Target, a putative transcriptional regulator from Marinitoga: MLEELMKILADKTRLRILNLLFYRPHCVCELTKILDLPQSTVSRHISKMRLIGIIMPKKMGTLTKYSINDKIANKFIFFNYLKHDLFNEYSEDIERSKEYVVLDNNCNL

Starting binder, a nanobody: QLQLVESGGGLVQAGGSMRLSCAASRNVDIKAAGWHRQAPGKQRELVAKIARRRTNYADSVKGRFTISRDNTKNTVYLQMNSLKVEDTAVYYCSAIDYSDFNVYWGQGTQVTVSS

The site centres on a target loop bearing Y100, V101, L103, D104, N108 and L109. Around it lie helical Y23, E95, K98 and E99, loop residues R24 and P25, and strand residues K58 and M60. The starting binder covers the hydrophobic V101 and L103 with its CDR loops, while its framework H36 hydrogen-bonds to target D104.

Numbering is sequential along each chain rather than by an antibody scheme. Every structure and effect on binding here comes from computation, not experiment. Each variant is compared with the baseline, the best design so far.

What happens when the binder's CDR3 takes I96Y and V103I?

Result: Predicted binding is improved, and this variant becomes the baseline. I96 lay against target V101 and L103; tyrosine keeps V101 and reaches R24, plausibly because aromatic rings pair well with arginine. Binder I103 retains target L103 and adds D104. Either change could supply the gain.

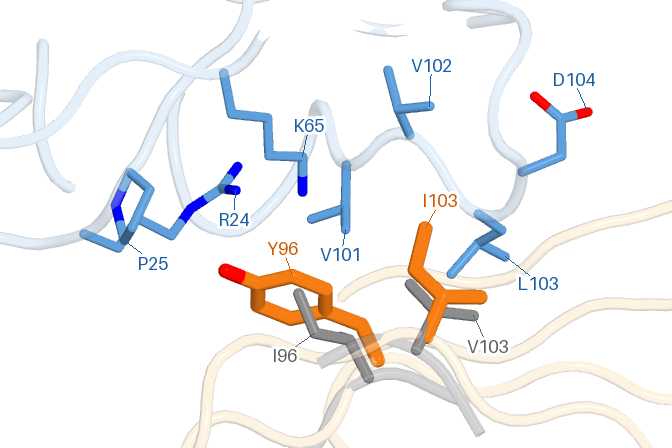
I96Y and V103I near target R24, V101, L103 and D104, with old side chains gray, new ones orange and target residues blue. Each close-up shows one of several predicted models, with close polar atoms joined by dashes; some don't hold up in repeat predictions, and the text doesn't count them.

How does the binder fare with Y96I and I103E?

Result: Predicted binding is much weaker, with no reliable placement on the target. Isoleucine at 96 allowed a bound model at the start, so suspicion falls on glutamate, which would bring negative charge beside the target's nonpolar L103 and acidic D104.

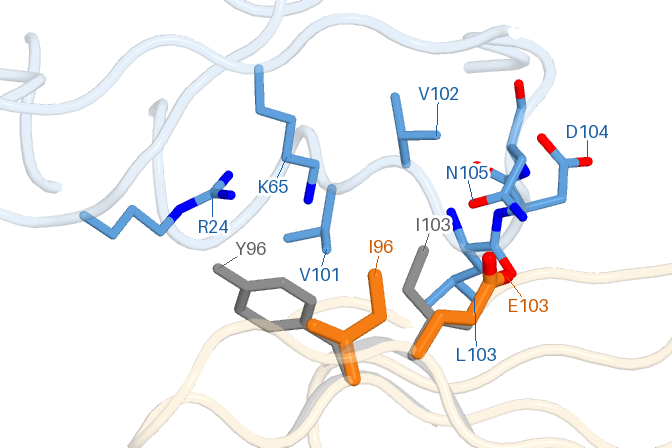
Y96I and I103E, overlaid on the baseline pose, near target R24, L103 and D104.

What does R54K in CDR2 do alongside Y96E?

Result: The pair is predicted to be very harmful, and no dependable complex emerges. In the baseline, binder R54 hydrogen-bonds to the target's E99 backbone and rests against Y100. Lysine may reproduce this poorly, while glutamate would put a charge beside target V101.

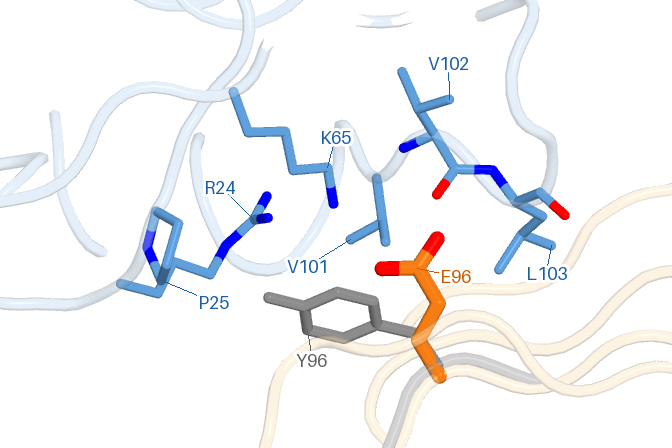
Y96E, overlaid on the baseline pose, near target R24 and V101.

And if R54K comes with Y96Q?

Result: This variant also underperforms badly in silico, its position uncertain. Glutamine is neutral, so negative charge at 96 cannot explain both losses. The missing ring and the lysine both remain possible causes.

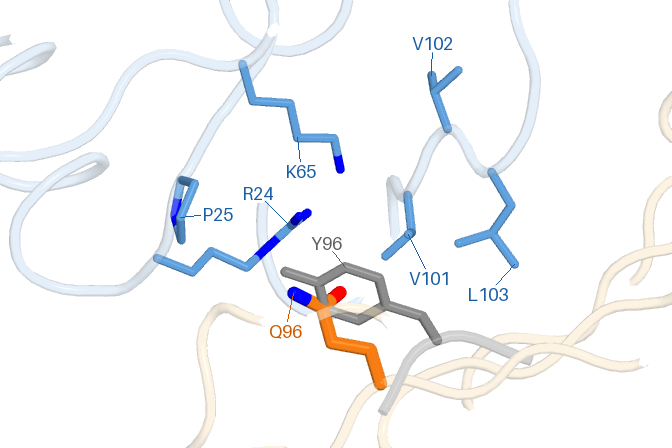
Y96Q beside target R24, V101 and L103.

What follows from G34R in CDR1 and R52T in CDR2?

Result: Predicted binding is sharply reduced, without a trustworthy bound model. Binder G34 only grazes target L103, and arginine may not fit there. Threonine, meanwhile, cannot replace the salt bridge from binder R52 to target E95.

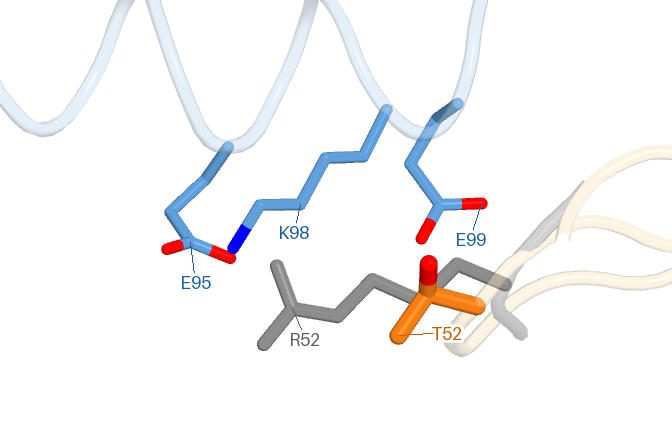
R52T beside target E95, K98 and E99.

How do K49F in CDR2 and Y96D affect the design?

Result: They are predicted to be highly harmful, leaving the binding mode unresolved. Binder K49 donates a hydrogen bond to the backbone of target V101, which a phenylalanine side chain cannot do. Aspartate also removes the ring that covered target R24 and V101.

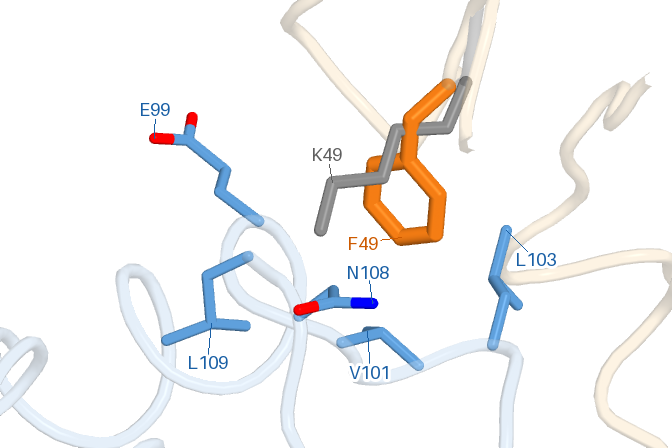
K49F, overlaid on the baseline pose, near target V101, L103 and L109.

What if CDR3 carries Y96Q and Y98Q?

Result: Predicted binding is far weaker, and no convincing arrangement appears. Between them, the two tyrosines cover target Y23, R24 and V101. Flexible, polar glutamines probably make poor substitutes for those flat surfaces.

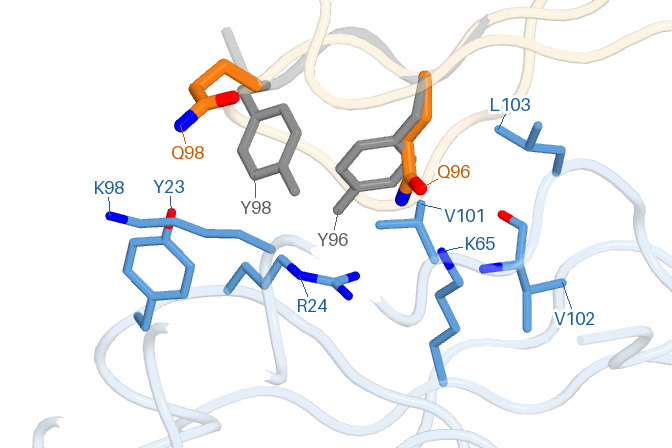
Y96Q and Y98Q, overlaid on the baseline pose, near target Y23, R24 and V101.

What comes of combining G34R with Y96D?

Result: The combination underperforms heavily in silico and cannot be placed reliably. Both changes bring charge toward the target's V101 and L103, where shedding water would likely be costly.

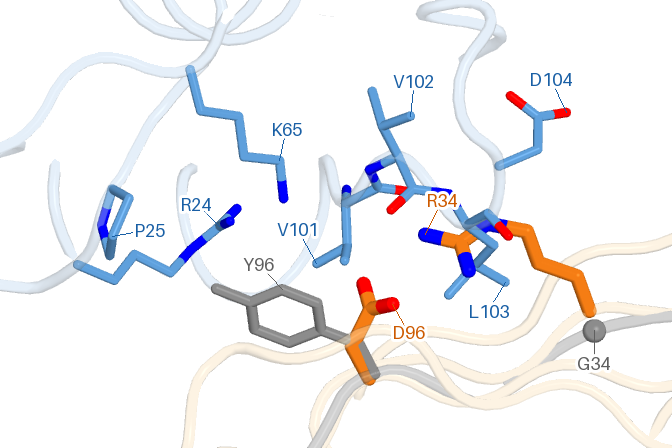
G34R and Y96D, overlaid on the baseline pose, near target R24, V101 and L103.

How does A32I in CDR1 perform with Y96V?

Result: Predicted binding is greatly reduced. Binder residue 32 still meets target V101, but valine at 96 loses R24 and only brushes V101 and L103. Binder Y98 also leaves target Y23 and R24, suggesting that the changes disturb more of CDR3.

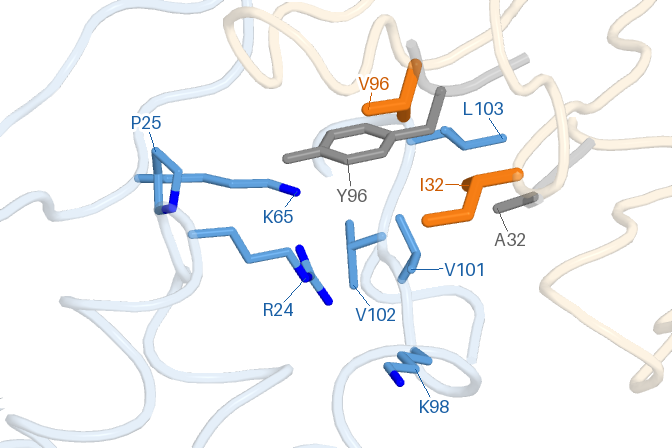
A32I and Y96V beside target R24, V101 and L103.

What is the effect of N56D in CDR2 plus Y96I?

Result: This variant underperforms in silico. Isoleucine exchanges target R24 for L103, residue 56 loses its faint touch on target L109, and the bond from binder H36 to target D104 disappears. The loss fits a preference for tyrosine at 96, though aspartate may contribute.

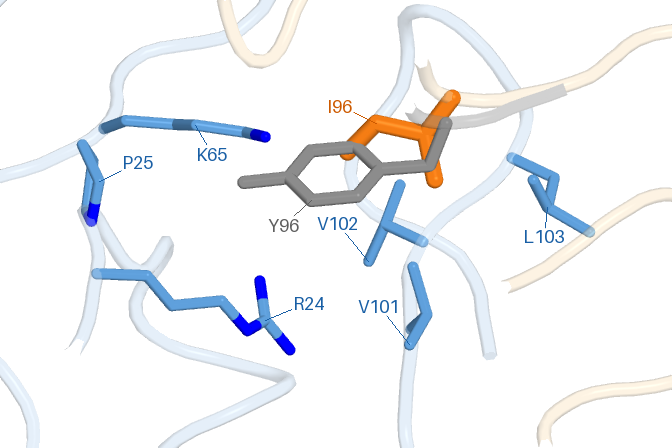
Y96I beside target R24, V101 and L103.

Where do A32V and Y96V leave the binder?

Result: Predicted binding is much weaker. Binder V32 adds contact with target L103, but V96 scarcely reaches the surface, and Y98 again leaves target Y23 and R24. The repeated pattern implicates Y96V, although both variants also enlarge residue 32.

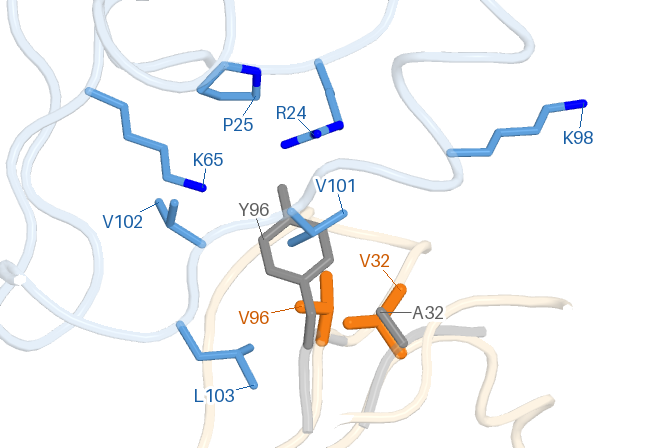
A32V and Y96V beside target R24, V101 and L103.

What do S94F and F101L, both in CDR3, bring about?

Result: Together they are predicted to be very harmful, with no credible docked structure. Binder S94 lies at the fringe of target L103, where phenylalanine may be too bulky. Leucine also replaces a ring that rested on target R24 and P25.

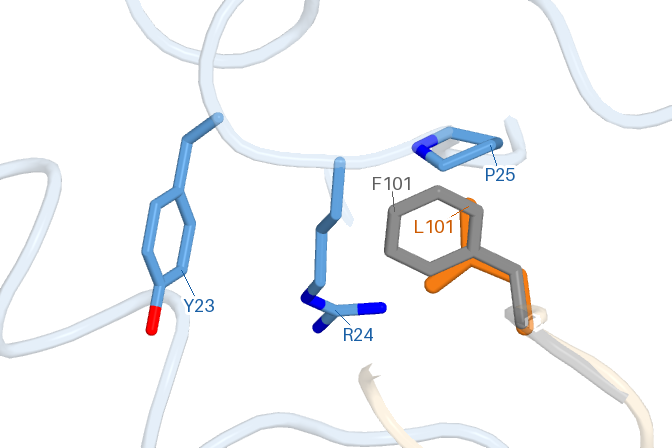
F101L, overlaid on the baseline pose, near target Y23, R24 and P25.

How does the design respond to R54K with Y96N?

Result: Predicted binding is steeply reduced, and the complex is ill defined. A short, polar asparagine probably cannot span target R24 and V101 as tyrosine does. R54K is not tested alone, so its share is unknown.

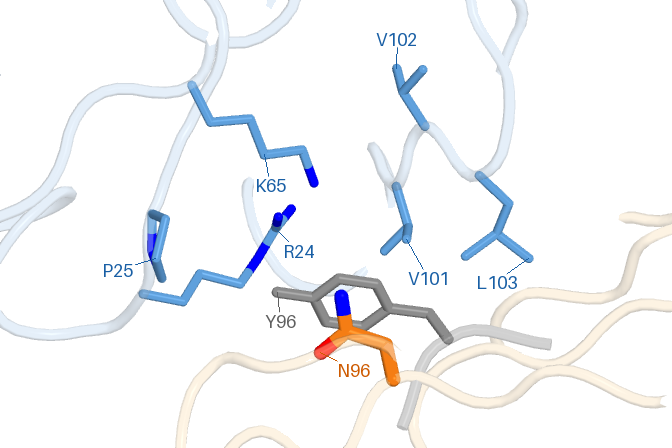
Y96N beside target R24, P25 and V101.

What about A33L in CDR1 and N56W in CDR2?

Result: Predicted binding is weaker. Leucine, like alanine, hardly meets target L103, while tryptophan settles against target N108 and L109. However, binder H36 loses its hydrogen bond to target D104, and binder I103 and W105 leave that residue as L46 reaches it. Binder R54 also nears the positive target K33. These costs may outweigh the new packing.

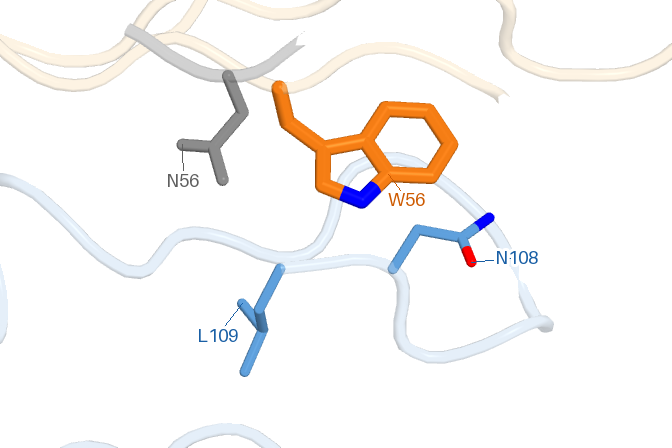
N56W beside target N108 and L109.

What happens with F101S and N102S in CDR3?

Result: The changes are predicted to be harmful. Serine at 101 keeps target P25 but loses R24, and residue 102 gives up a marginal contact with target M60. Binder I103 also leaves target D104, so thinner packing is a plausible cause.

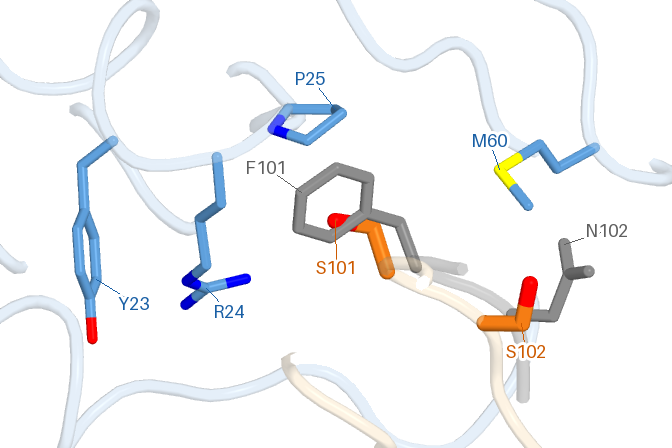
F101S and N102S beside target R24, P25 and M60.

How do K31F in CDR1 and Y98R in CDR3 fare?

Result: This variant outperforms the baseline in silico and replaces it. Binder K31 had no lasting contact, whereas phenylalanine nestles among target Y23, R24, K98 and V101. A neutral ring likely suits that partly hydrophobic, positive patch better than lysine. Binder R98 trades packing against target Y23 and R24 for a hydrogen bond to Y23, and binder N102 gains one to target K58. The two changes' contributions cannot be separated.

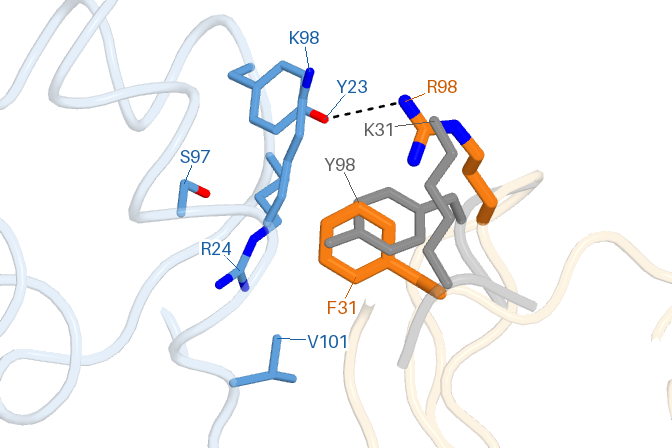
K31F and Y98R beside target Y23, R24, K98 and V101.

What follows from A51V in CDR2 and N102H in CDR3?

Result: Predicted binding is far weaker. Histidine loses the hydrogen bond to target K58. Valine meets target E99 and V101 as alanine did, but its bulk may shift the binder: F31 leaves target Y23, and H36 loses its bond to target D104. A new salt bridge from binder R52 to target E99 does not compensate.

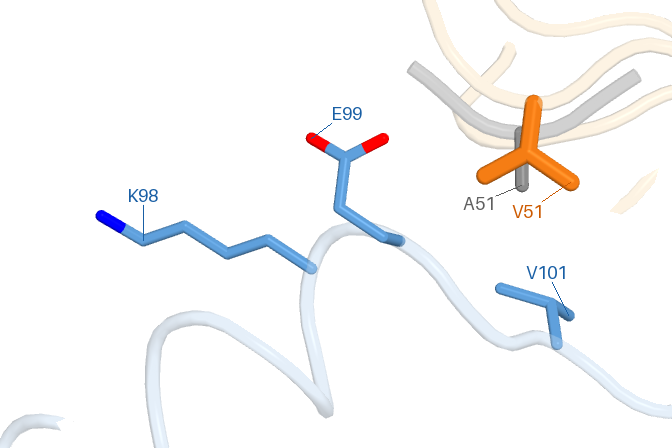
A51V beside target K98, E99 and V101.

What if CDR3 takes F101D and I103V?

Result: The pair is predicted to be helpful and is kept. Aspartate retains target P25 but not R24, while valine touches target M60 and L103 as isoleucine did. Binder R98 now bonds to the backbone of target Y23, and N102 loses its bond to target K58. These contacts do not clearly explain the gain, though negative charge may suit the basic surroundings.

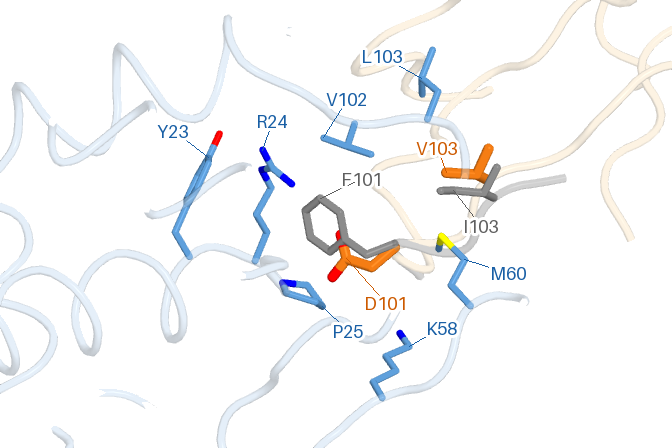
F101D and I103V beside target R24, P25, M60 and L103.

The best design carries K31F, I96Y, Y98R and F101D, with position 103 back at valine. Its modelled interface is confident, and its predicted binding is much stronger than that of the starting binder.

Best design: QLQLVESGGGLVQAGGSMRLSCAASRNVDIFAAGWHRQAPGKQRELVAKIARRRTNYADSVKGRFTISRDNTKNTVYLQMNSLKVEDTAVYYCSAYDRSDDNVYWGQGTQVTVSS

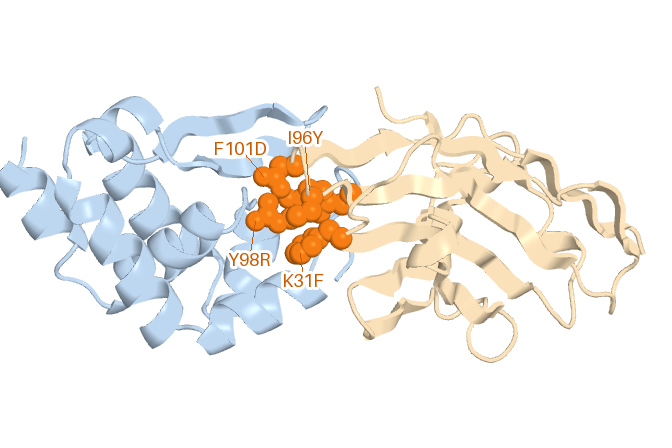
The whole final complex, with the target pale blue, the binder pale orange and side chains that differ from the start as orange spheres.

The predictions favor a binder that covers target R24 and V101 with aromatic rings, namely tyrosine at 96 and phenylalanine at 31. They also favor valine or isoleucine at binder 103 against target L103, arginine at 98 hydrogen-bonding to target Y23, and aspartate at 101 beside target P25. Because changes come in pairs, these preferences are inferred, with Y96 the most often probed.

Around that core, the favored design keeps its polar anchors: binder H36 to target D104, binder R52 to target E95, and binder K49 and R54 to the target loop's backbone. It also keeps small side chains at binder positions 32, 33, 34, 51 and 94. The predictions argue against enlarging those, placing polar or smaller aliphatic residues at 96, or adding charge at 34 or 103 beside the target's hydrophobic patch.